Biochemist: A histidine sits amid the helical face where this nanobody meets its target, a bacterial four helix bundle protein.

The target is: MAAASSQEIRPPQSEIQNSKLSPEAMKARTKQFALRIIRVVQALPERNRTADVIGRQLLRAGTSVGANYRAACRAKSRADFISKMGTVEEEADEVLYWMELLIESNLVKKEKLESLMAEGHEIVAIIVSSINTARHGPRKN

The starting binder is: QLQLVESGGGLVQAGGSMRLSCAASRNTFYYVVGWHRQAPGKQRELVAKIIRDFKGYADSVKGRFTISRDNTKNTVYLQMNSLKVEDTAVYYCAAYNSANPETYWGQGTQVTVSS

Structure prediction before any mutation:
């Protein structure tokens, strides 16, 4: 099966959806990210100690991103939200680290993880943007 | 409103090098910033993209092109080495905000590779 070698920018989302990412959309997005992580872990080489160890770490971190995001959405204050979103950021960065190790240890080909790594970086960008908005909004905690 | 201005295009001999610049009106570290190109009669194609620390390339340019960023200048660069005649195209800078995926485009800069 030949993979697409070029990535086209999708049609503008404003024609289909609102122009802002809602908390519900982000919950769905982080869930799909977790499901993609699960598929990566399921595809790792069997009977390989390094793949097994890294895979367990990747699975834990990758599924924790969405779980912690949902917890942040239930924050009791602006300060609590910022703290919980910091945890989401840490988990997402950890996921990227484990994927880098898979690539750099030659356990997974780079092209197989490129789109998932790009999505991970986009998720971190969204989380940081949300933290910055919360810190610089009308009432800081 | 994010504004993007490309520069650095021109005429270059095959095998040569050229660097394109995409100057943004504000910081784009948390945007997906990409270089696209369109040759006459062809569809526009993604050449390279950068988001935070991640860099991605089309197969046709891997090993020859490098995308990079200088956040102090709000500028994203495309270093193009070992240029081929088939790299001749108008190159566009594009950016979208991951939290709000509206795409912003520059006006483009012409790159012509002569043999």
């Amino acid at each position: 099966m030949a993979a697409a070698s070029s990535q086209e920018i999708r049609p503008p989302q404003s024609e289909i959806q609102n122009s802002k990412l809602s908390p519900e959309a982000m919950k769905a997005r982080t869930k799909q990210f977790a499901l993609r992580i699960i598929r990566v872990v399921q595809a790792l080489p069997e009977r390989n100690r390094t793949a097994d160890v890294i895979g367990r770490q990747l699975l834990r971190a990758g599924t924790s991103v969405g779980a912690n995001y949902r917890a942040a959405c239930r924050a009791k204050s602006r300060a609590d939200f910022i703290s919980k979103m910091g945890t989401v950021e840490e988990e997402a960065d950890e996921v990227l680290y484990w994927m880098e190790l898979l690539i750099e240890s030659n356990l997974v080909k780079k092209e197989k993880l490129e789109s998932l790594m790009a999505e991970g970086h986009e998720i971190v960008a969204i989380i940081v943007s949300s933290i910055n908005t919360a810190r610089h909004g009308p009432r800081k905690n | 409103q994010l504004q993007l201005v490309e520069s650095g295009g021109g005429l270059v001999q095959a095998g040569g090098s050229m660097r394109l610049s995409c100057a943004a009106s504000r910081n784009t570290f948390y945007y997906v910033v990409g270089w696209h190109r369109q040759a006459p009669g062809k569809q526009r194609e993604l050449v390279a993209k950068i988001i935070r620390d991640f860099k991605g390339y089309a197969d046709s340019v891997k090993g020859r092109f490098t995308i990079s960023r200088d956040n102090t200048k709000n500028t994203v660069y495309l270093q193009m080495n070992s240029l081929k005649v088939e790299d001749t195209a108008v190159y566009y800078c594009a950016a979208y905000n991951s939290a709000n995926p509206e795409t912003y485009w520059g006006q483009g800069t012409q790159v012509t590779v002569s043999s």

What surrounds that histidine?

Structural biologist: Numbering sequentially along each chain, rather than by antibody convention, it is target His121, and the binder's CDR2 loop covers it with Ile51, Arg52 and Phe54. Every structure and binding verdict here is computed, not measured.

Biochemist: Does changing the binder's lysine 49 to serine and glutamate 102 to threonine improve affinity?

Structural biologist: No, predicted affinity drops sharply. Lys49 only grazes target Ala118, and Glu102 has no lasting partner, so contacts don't explain the loss. The start remains the incumbent, our best so far.

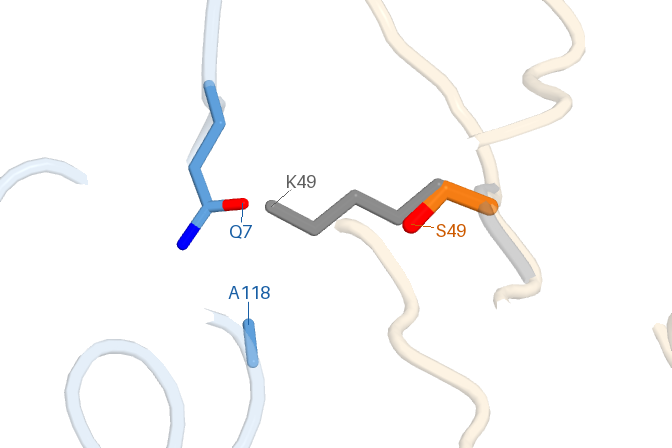
Lysine 49 (gray) to serine (orange), overlaid on the earlier pose, with target Gln7 and Ala118 in blue. The close-ups each come from a single predicted structure, whose polar contacts are dashed; only those that persist from model to model count as bonds in the text.

Biochemist: What happens with phenylalanine 54 to aspartate?

Structural biologist: Modelled affinity falls steeply. The ring lies against target Glu114, Met117, Ala118 and His121, whereas the variant finds no reliable placement. Aspartate probably forfeits that packing and brings negative charge toward Glu114.

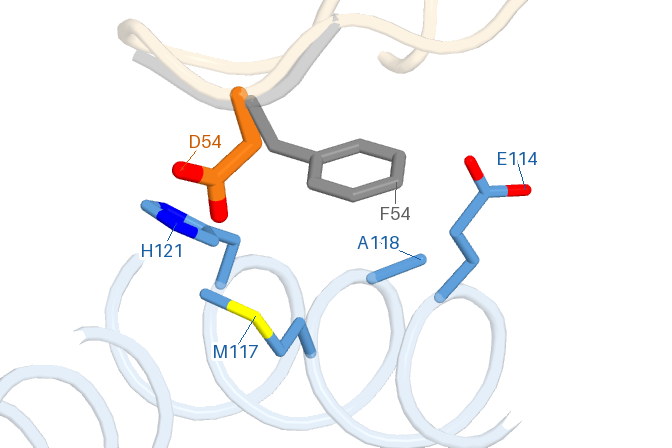
Phenylalanine 54 to aspartate on the earlier pose, with target Glu114, Met117, Ala118 and His121.

Biochemist: Describe the effect of phenylalanine 54 to serine with threonine 103 to alanine.

Structural biologist: Predicted affinity falls a long way, and the docking becomes uncertain. Thr103 merely brushes target Ile9, so I suspect the missing ring, though the replacements aren't separated.

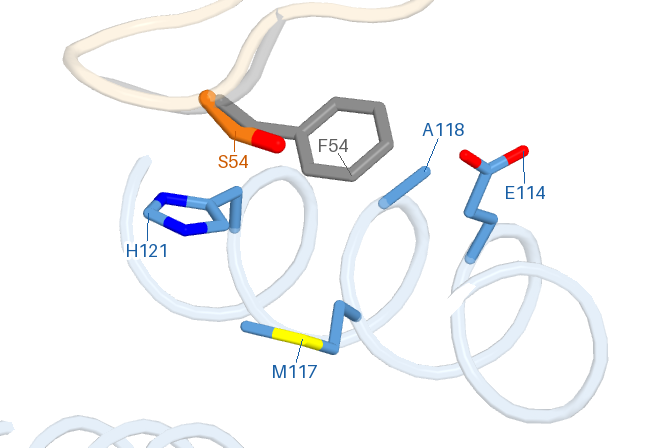
Phenylalanine 54 to serine on the earlier pose, with target Met117 and His121.

Biochemist: Briefly, what is expected from asparagine 100 to threonine with proline 101 to glycine?

Structural biologist: They are expected to enhance binding, and both enter the incumbent. In CDR3, Asn100's glancing contact with target Lys20 becomes a backbone-to-backbone hydrogen bond. Pro101 skims target Ser19, while glycine also skims Ile16 and Asn18. The binder shifts, and its Tyr96 loses a hydrogen bond to target Glu122. A more flexible loop may settle better.

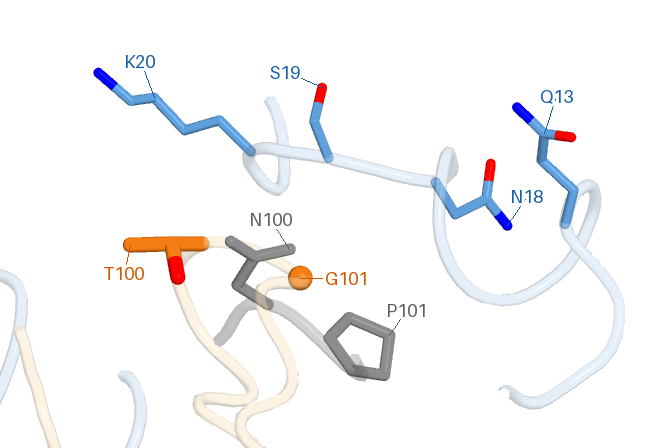
Asparagine 100 to threonine and proline 101 to glycine, with target Asn18, Ser19 and Lys20.

Biochemist: Does serine 98 to phenylalanine with alanine 99 to tyrosine reduce affinity?

Structural biologist: Yes, predicted affinity declines. Tyr99 keeps alanine's backbone bond to target Leu21 and widens its packing from Ile126 to Lys20, Ser129 and Ser130. But Phe98 presses against target Glu122 without serine's hydrogen bond, and the pose moves. Covering a carboxylate with a bulky ring may be costly.

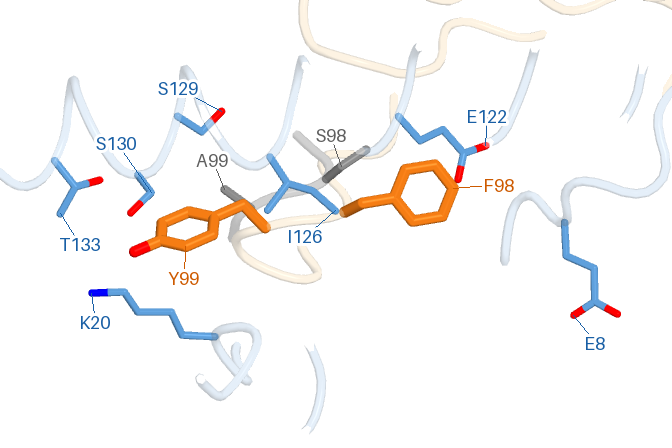
Serine 98 to phenylalanine and alanine 99 to tyrosine, with target Glu122, Ile126 and Ser129.

Biochemist: Is tyrosine 30 to histidine an improvement or a regression?

Structural biologist: A large predicted regression. Tyr30, in CDR1, covers target Ala125 and Val128, and with histidine no dependable pose emerges. The smaller, more polar ring likely suits that hydrophobic patch poorly.

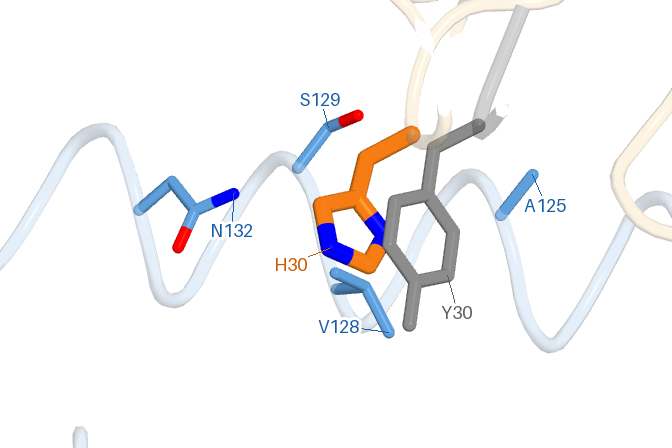
Tyrosine 30 to histidine, with target Ala125 and Val128.

Biochemist: Does isoleucine 51 to histidine with asparagine 97 to histidine improve affinity?

Structural biologist: No, computed affinity drops heavily, leaving the placement unresolved. Ile51 rests on target His121, while Asn97 has no stable contact. Disturbed aliphatic packing is plausible, but either replacement could be responsible.

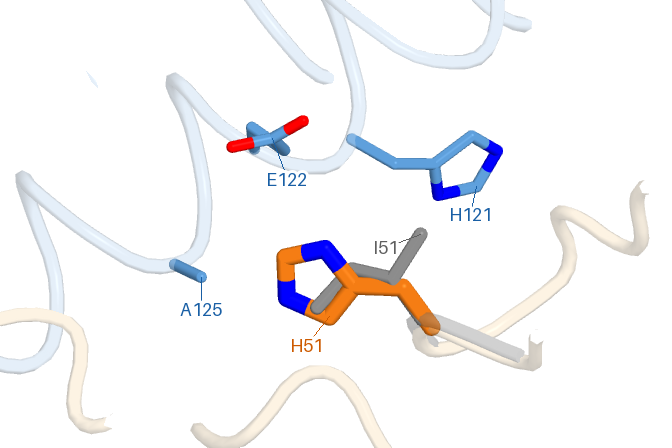
Isoleucine 51 to histidine on the earlier pose, with target His121 and Glu122.

Biochemist: What happens with valine 32 to leucine and alanine 99 to leucine?

Structural biologist: Predicted affinity plunges, with no convincing pose. Val32, in CDR1, sits against target Glu122, and Ala99 against Ile126. Since the binder still docks with tyrosine at 99, crowding at 32 is my tentative reading.

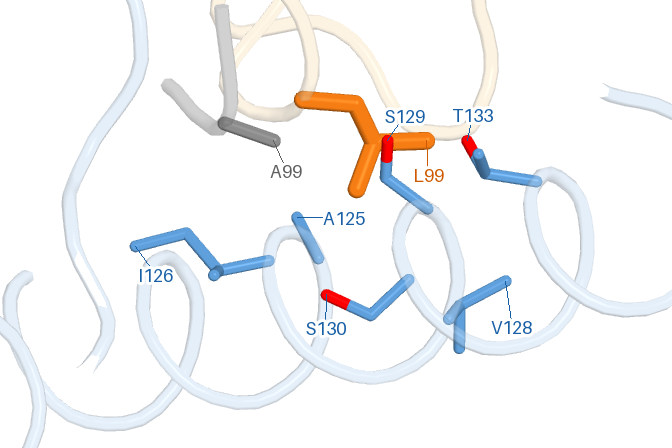
Alanine 99 to leucine on the earlier pose, with target Ile126 and Ser129.

Biochemist: Describe the change from phenylalanine 54 to tyrosine with alanine 99 to aspartate.

Structural biologist: Predicted affinity holds steady, so the incumbent stays. Tyr54 retains most of the ring's packing and hydrogen-bonds to target Glu114's backbone. Asp99 bonds to target Ser129 and Ser130's backbone, but loses the Leu21 bond. Gains and losses may cancel.

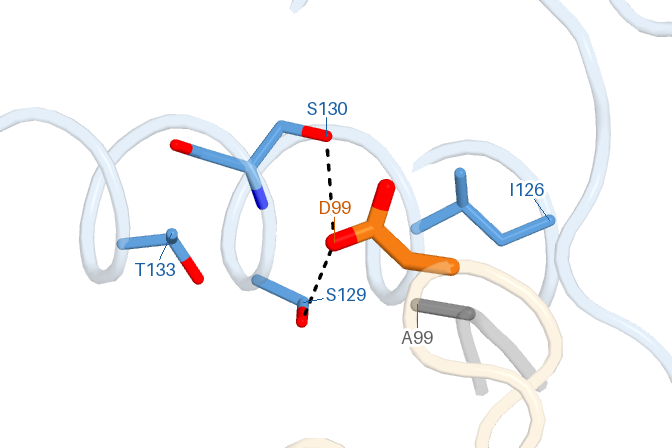
Alanine 99 to aspartate, with target Ser129 and Ser130.

Biochemist: What is expected of glycine 56 to threonine with alanine 99 to phenylalanine?

Structural biologist: Stronger binding is expected, and both are carried forward. Thr56 reaches target Glu114, where glycine has no regular contact. Phe99 keeps the Leu21 bond and spreads beyond target Ile126 onto Lys20, Ser129 and Ser130. Either could help by burying more surface. Phe99's resemblance to Tyr99 also suggests Phe98 is the liability in that earlier pair.

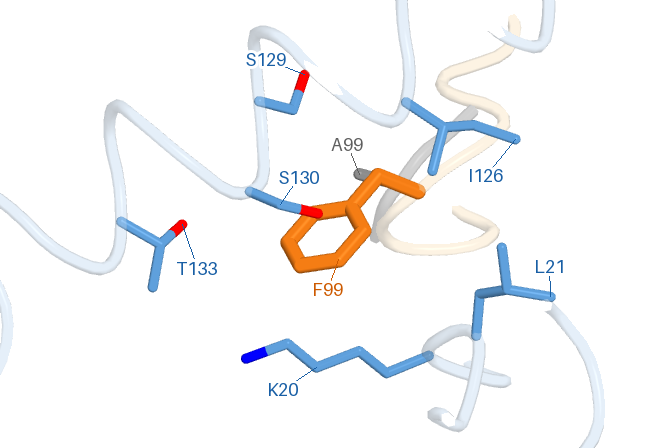
Alanine 99 to phenylalanine, with target Lys20, Leu21 and Ile126.

Biochemist: Does phenylalanine 54 to tyrosine with tyrosine 96 to lysine reduce affinity?

Structural biologist: No, the prediction leaves it about level, and neither is kept. Tyr54 still covers target Met117, Ala118 and His121, and neither residue at 96 engages the target consistently.

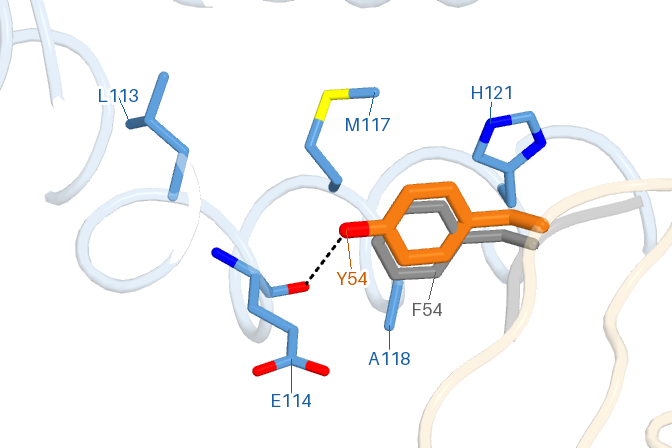
Phenylalanine 54 to tyrosine, with target Met117, Ala118 and His121.

Biochemist: Is arginine 52 to lysine with tyrosine 104 to arginine an improvement or a regression?

Structural biologist: A severe predicted regression, without a trustworthy pose. Arg52 forms a salt bridge with target Asp93, hydrogen-bonds to His121 and leans on Val124, while Tyr104 has no persistent contact. Lysine keeps the charge but probably cannot mimic the flat guanidinium group, although Arg104 may contribute.

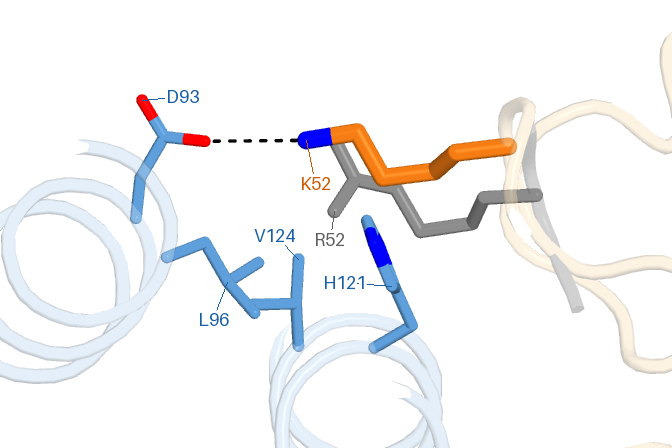
Arginine 52 to lysine, with target Asp93, His121 and Val124.

Biochemist: Does tyrosine 104 to leucine alone improve affinity?

Structural biologist: No, modelled affinity is steady, and the incumbent stands. Neither side chain holds onto the target. That tolerance points toward Arg52 in the previous loss, though leucine doesn't test a charge at 104.

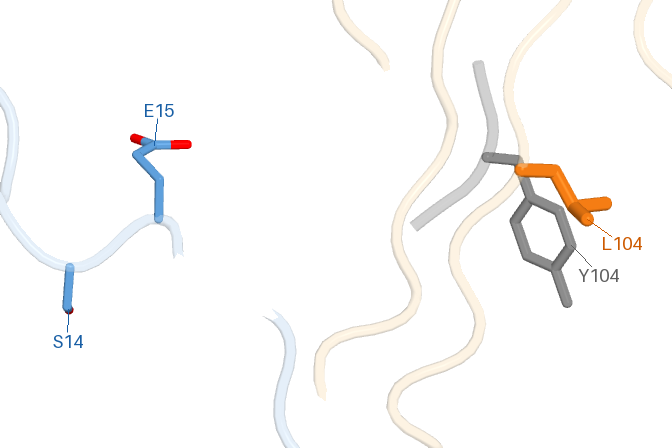
Tyrosine 104 to leucine, with target Ser14 and Glu15.

Biochemist: What happens with serine 98 to proline?

Structural biologist: Predicted affinity rises, making this the incumbent. Proline trades serine's hydrogen bond to target Glu122 for packing and still meets Ile126. As the pose adjusts, binder Glu102 reaches target Ile16. Evidently that bond is dispensable, and a compact ring may brace the loop where phenylalanine seems too bulky.

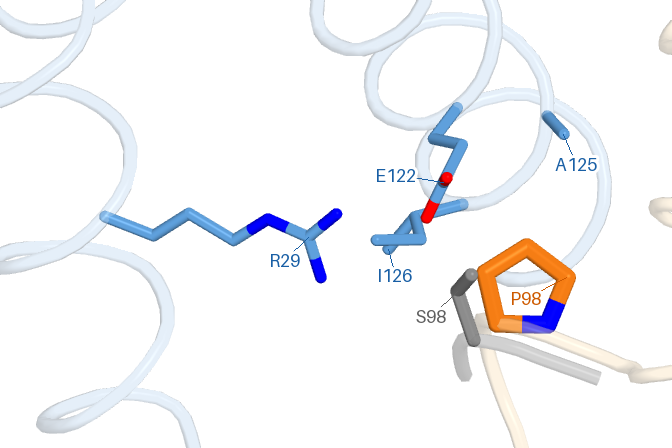
Serine 98 to proline, with target Glu122 and Ile126.

Biochemist: Describe the effect of phenylalanine 54 to leucine with phenylalanine 99 to alanine.

Structural biologist: Predicted affinity hardly moves, so neither is adopted. Leu54 preserves packing against target Met117, Ala118 and His121, suggesting hydrophobic bulk suffices. Ala99 loses the Leu21 bond and most of the ring's contacts, and why that costs so little is unclear.

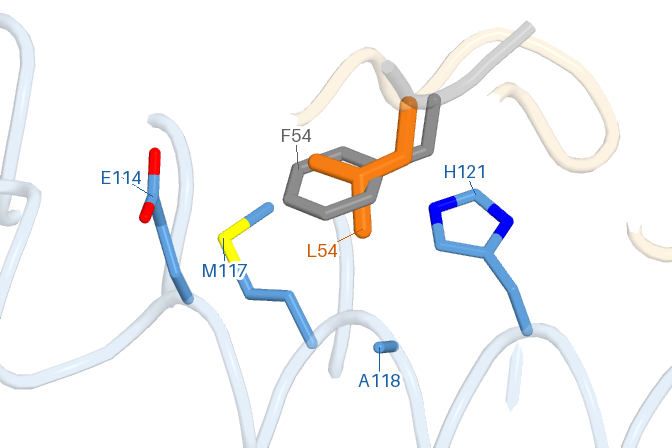
Phenylalanine 54 to leucine, with target Met117, Ala118 and His121.

Biochemist: In short, what should valine 32 to lysine do?

Structural biologist: It is expected to diminish binding. Lysine adds a salt bridge to target Glu122, which valine only rests against, but the binder shifts, parting Pro98 from that glutamate and binder Glu102 from target Ile16. The longer chain probably disrupts more than its charge repays.

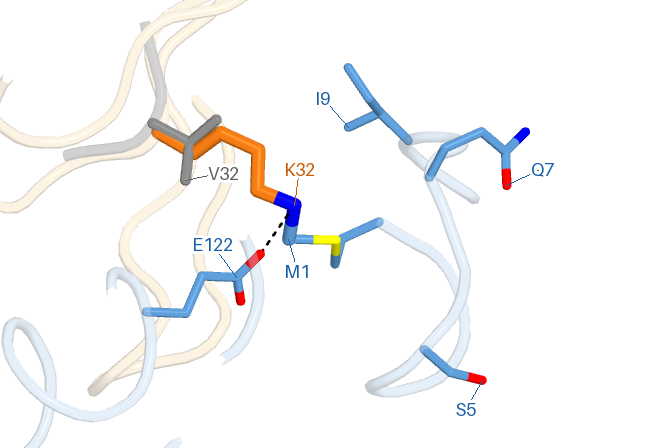
Valine 32 to lysine, with target Gln7, Ile9 and Glu122.

Biochemist: Does tyrosine 96 to arginine with phenylalanine 99 to alanine reduce affinity?

Structural biologist: No, computed affinity stays about the same. Arg96 turns a faint contact with target Glu122 into a salt bridge, while Ala99 keeps only Ile126, losing Leu21, Ser129 and Ser130. The effects may offset each other, or both be small.

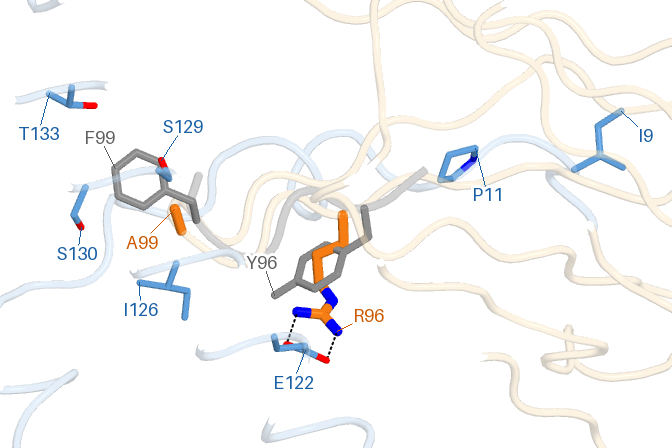
Tyrosine 96 to arginine and phenylalanine 99 to alanine, with target Glu122 and Ile126.

Biochemist: Which variant ranks highest overall?

Structural biologist: The one carrying Thr56, Pro98, Phe99, Thr100 and Gly101. Its interface is confidently modelled, and its predicted binding is far better than the start's.

Its sequence is: QLQLVESGGGLVQAGGSMRLSCAASRNTFYYVVGWHRQAPGKQRELVAKIIRDFKTYADSVKGRFTISRDNTKNTVYLQMNSLKVEDTAVYYCAAYNPFTGETYWGQGTQVTVSS

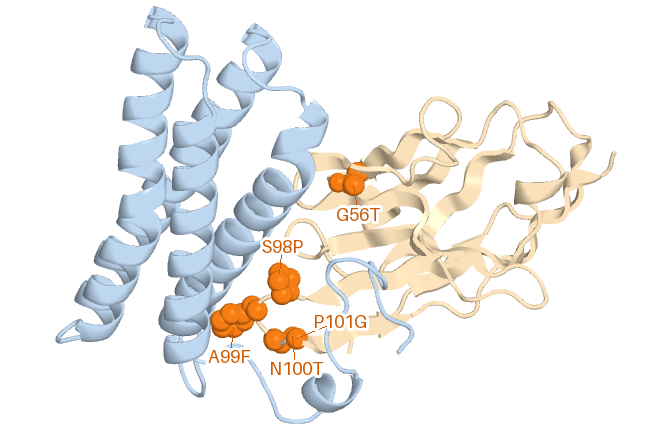
The final complex, with the target pale blue, the binder pale orange and side chains differing from the start as orange spheres.

Biochemist: So what does this target want from a binder?

Structural biologist: The predictions favor arginine at 52 facing target Asp93 and His121, isoleucine at 51 beside it, and tyrosine at 30 over target Ala125 and Val128. Position 54 wants hydrophobic bulk against target Met117 and Ala118, with tyrosine and leucine apparently tolerated in place of phenylalanine.

They also favor proline at 98 against target Glu122 and Ile126, Thr100 paired with Gly101, and Thr56 paired with Phe99, though 99 looks permissive. Avoid small polar residues at 54, histidine at 30, longer chains than valine at 32 and probably a large aromatic at 98. An added salt bridge to target Glu122 brings no predicted gain in either variant that makes one.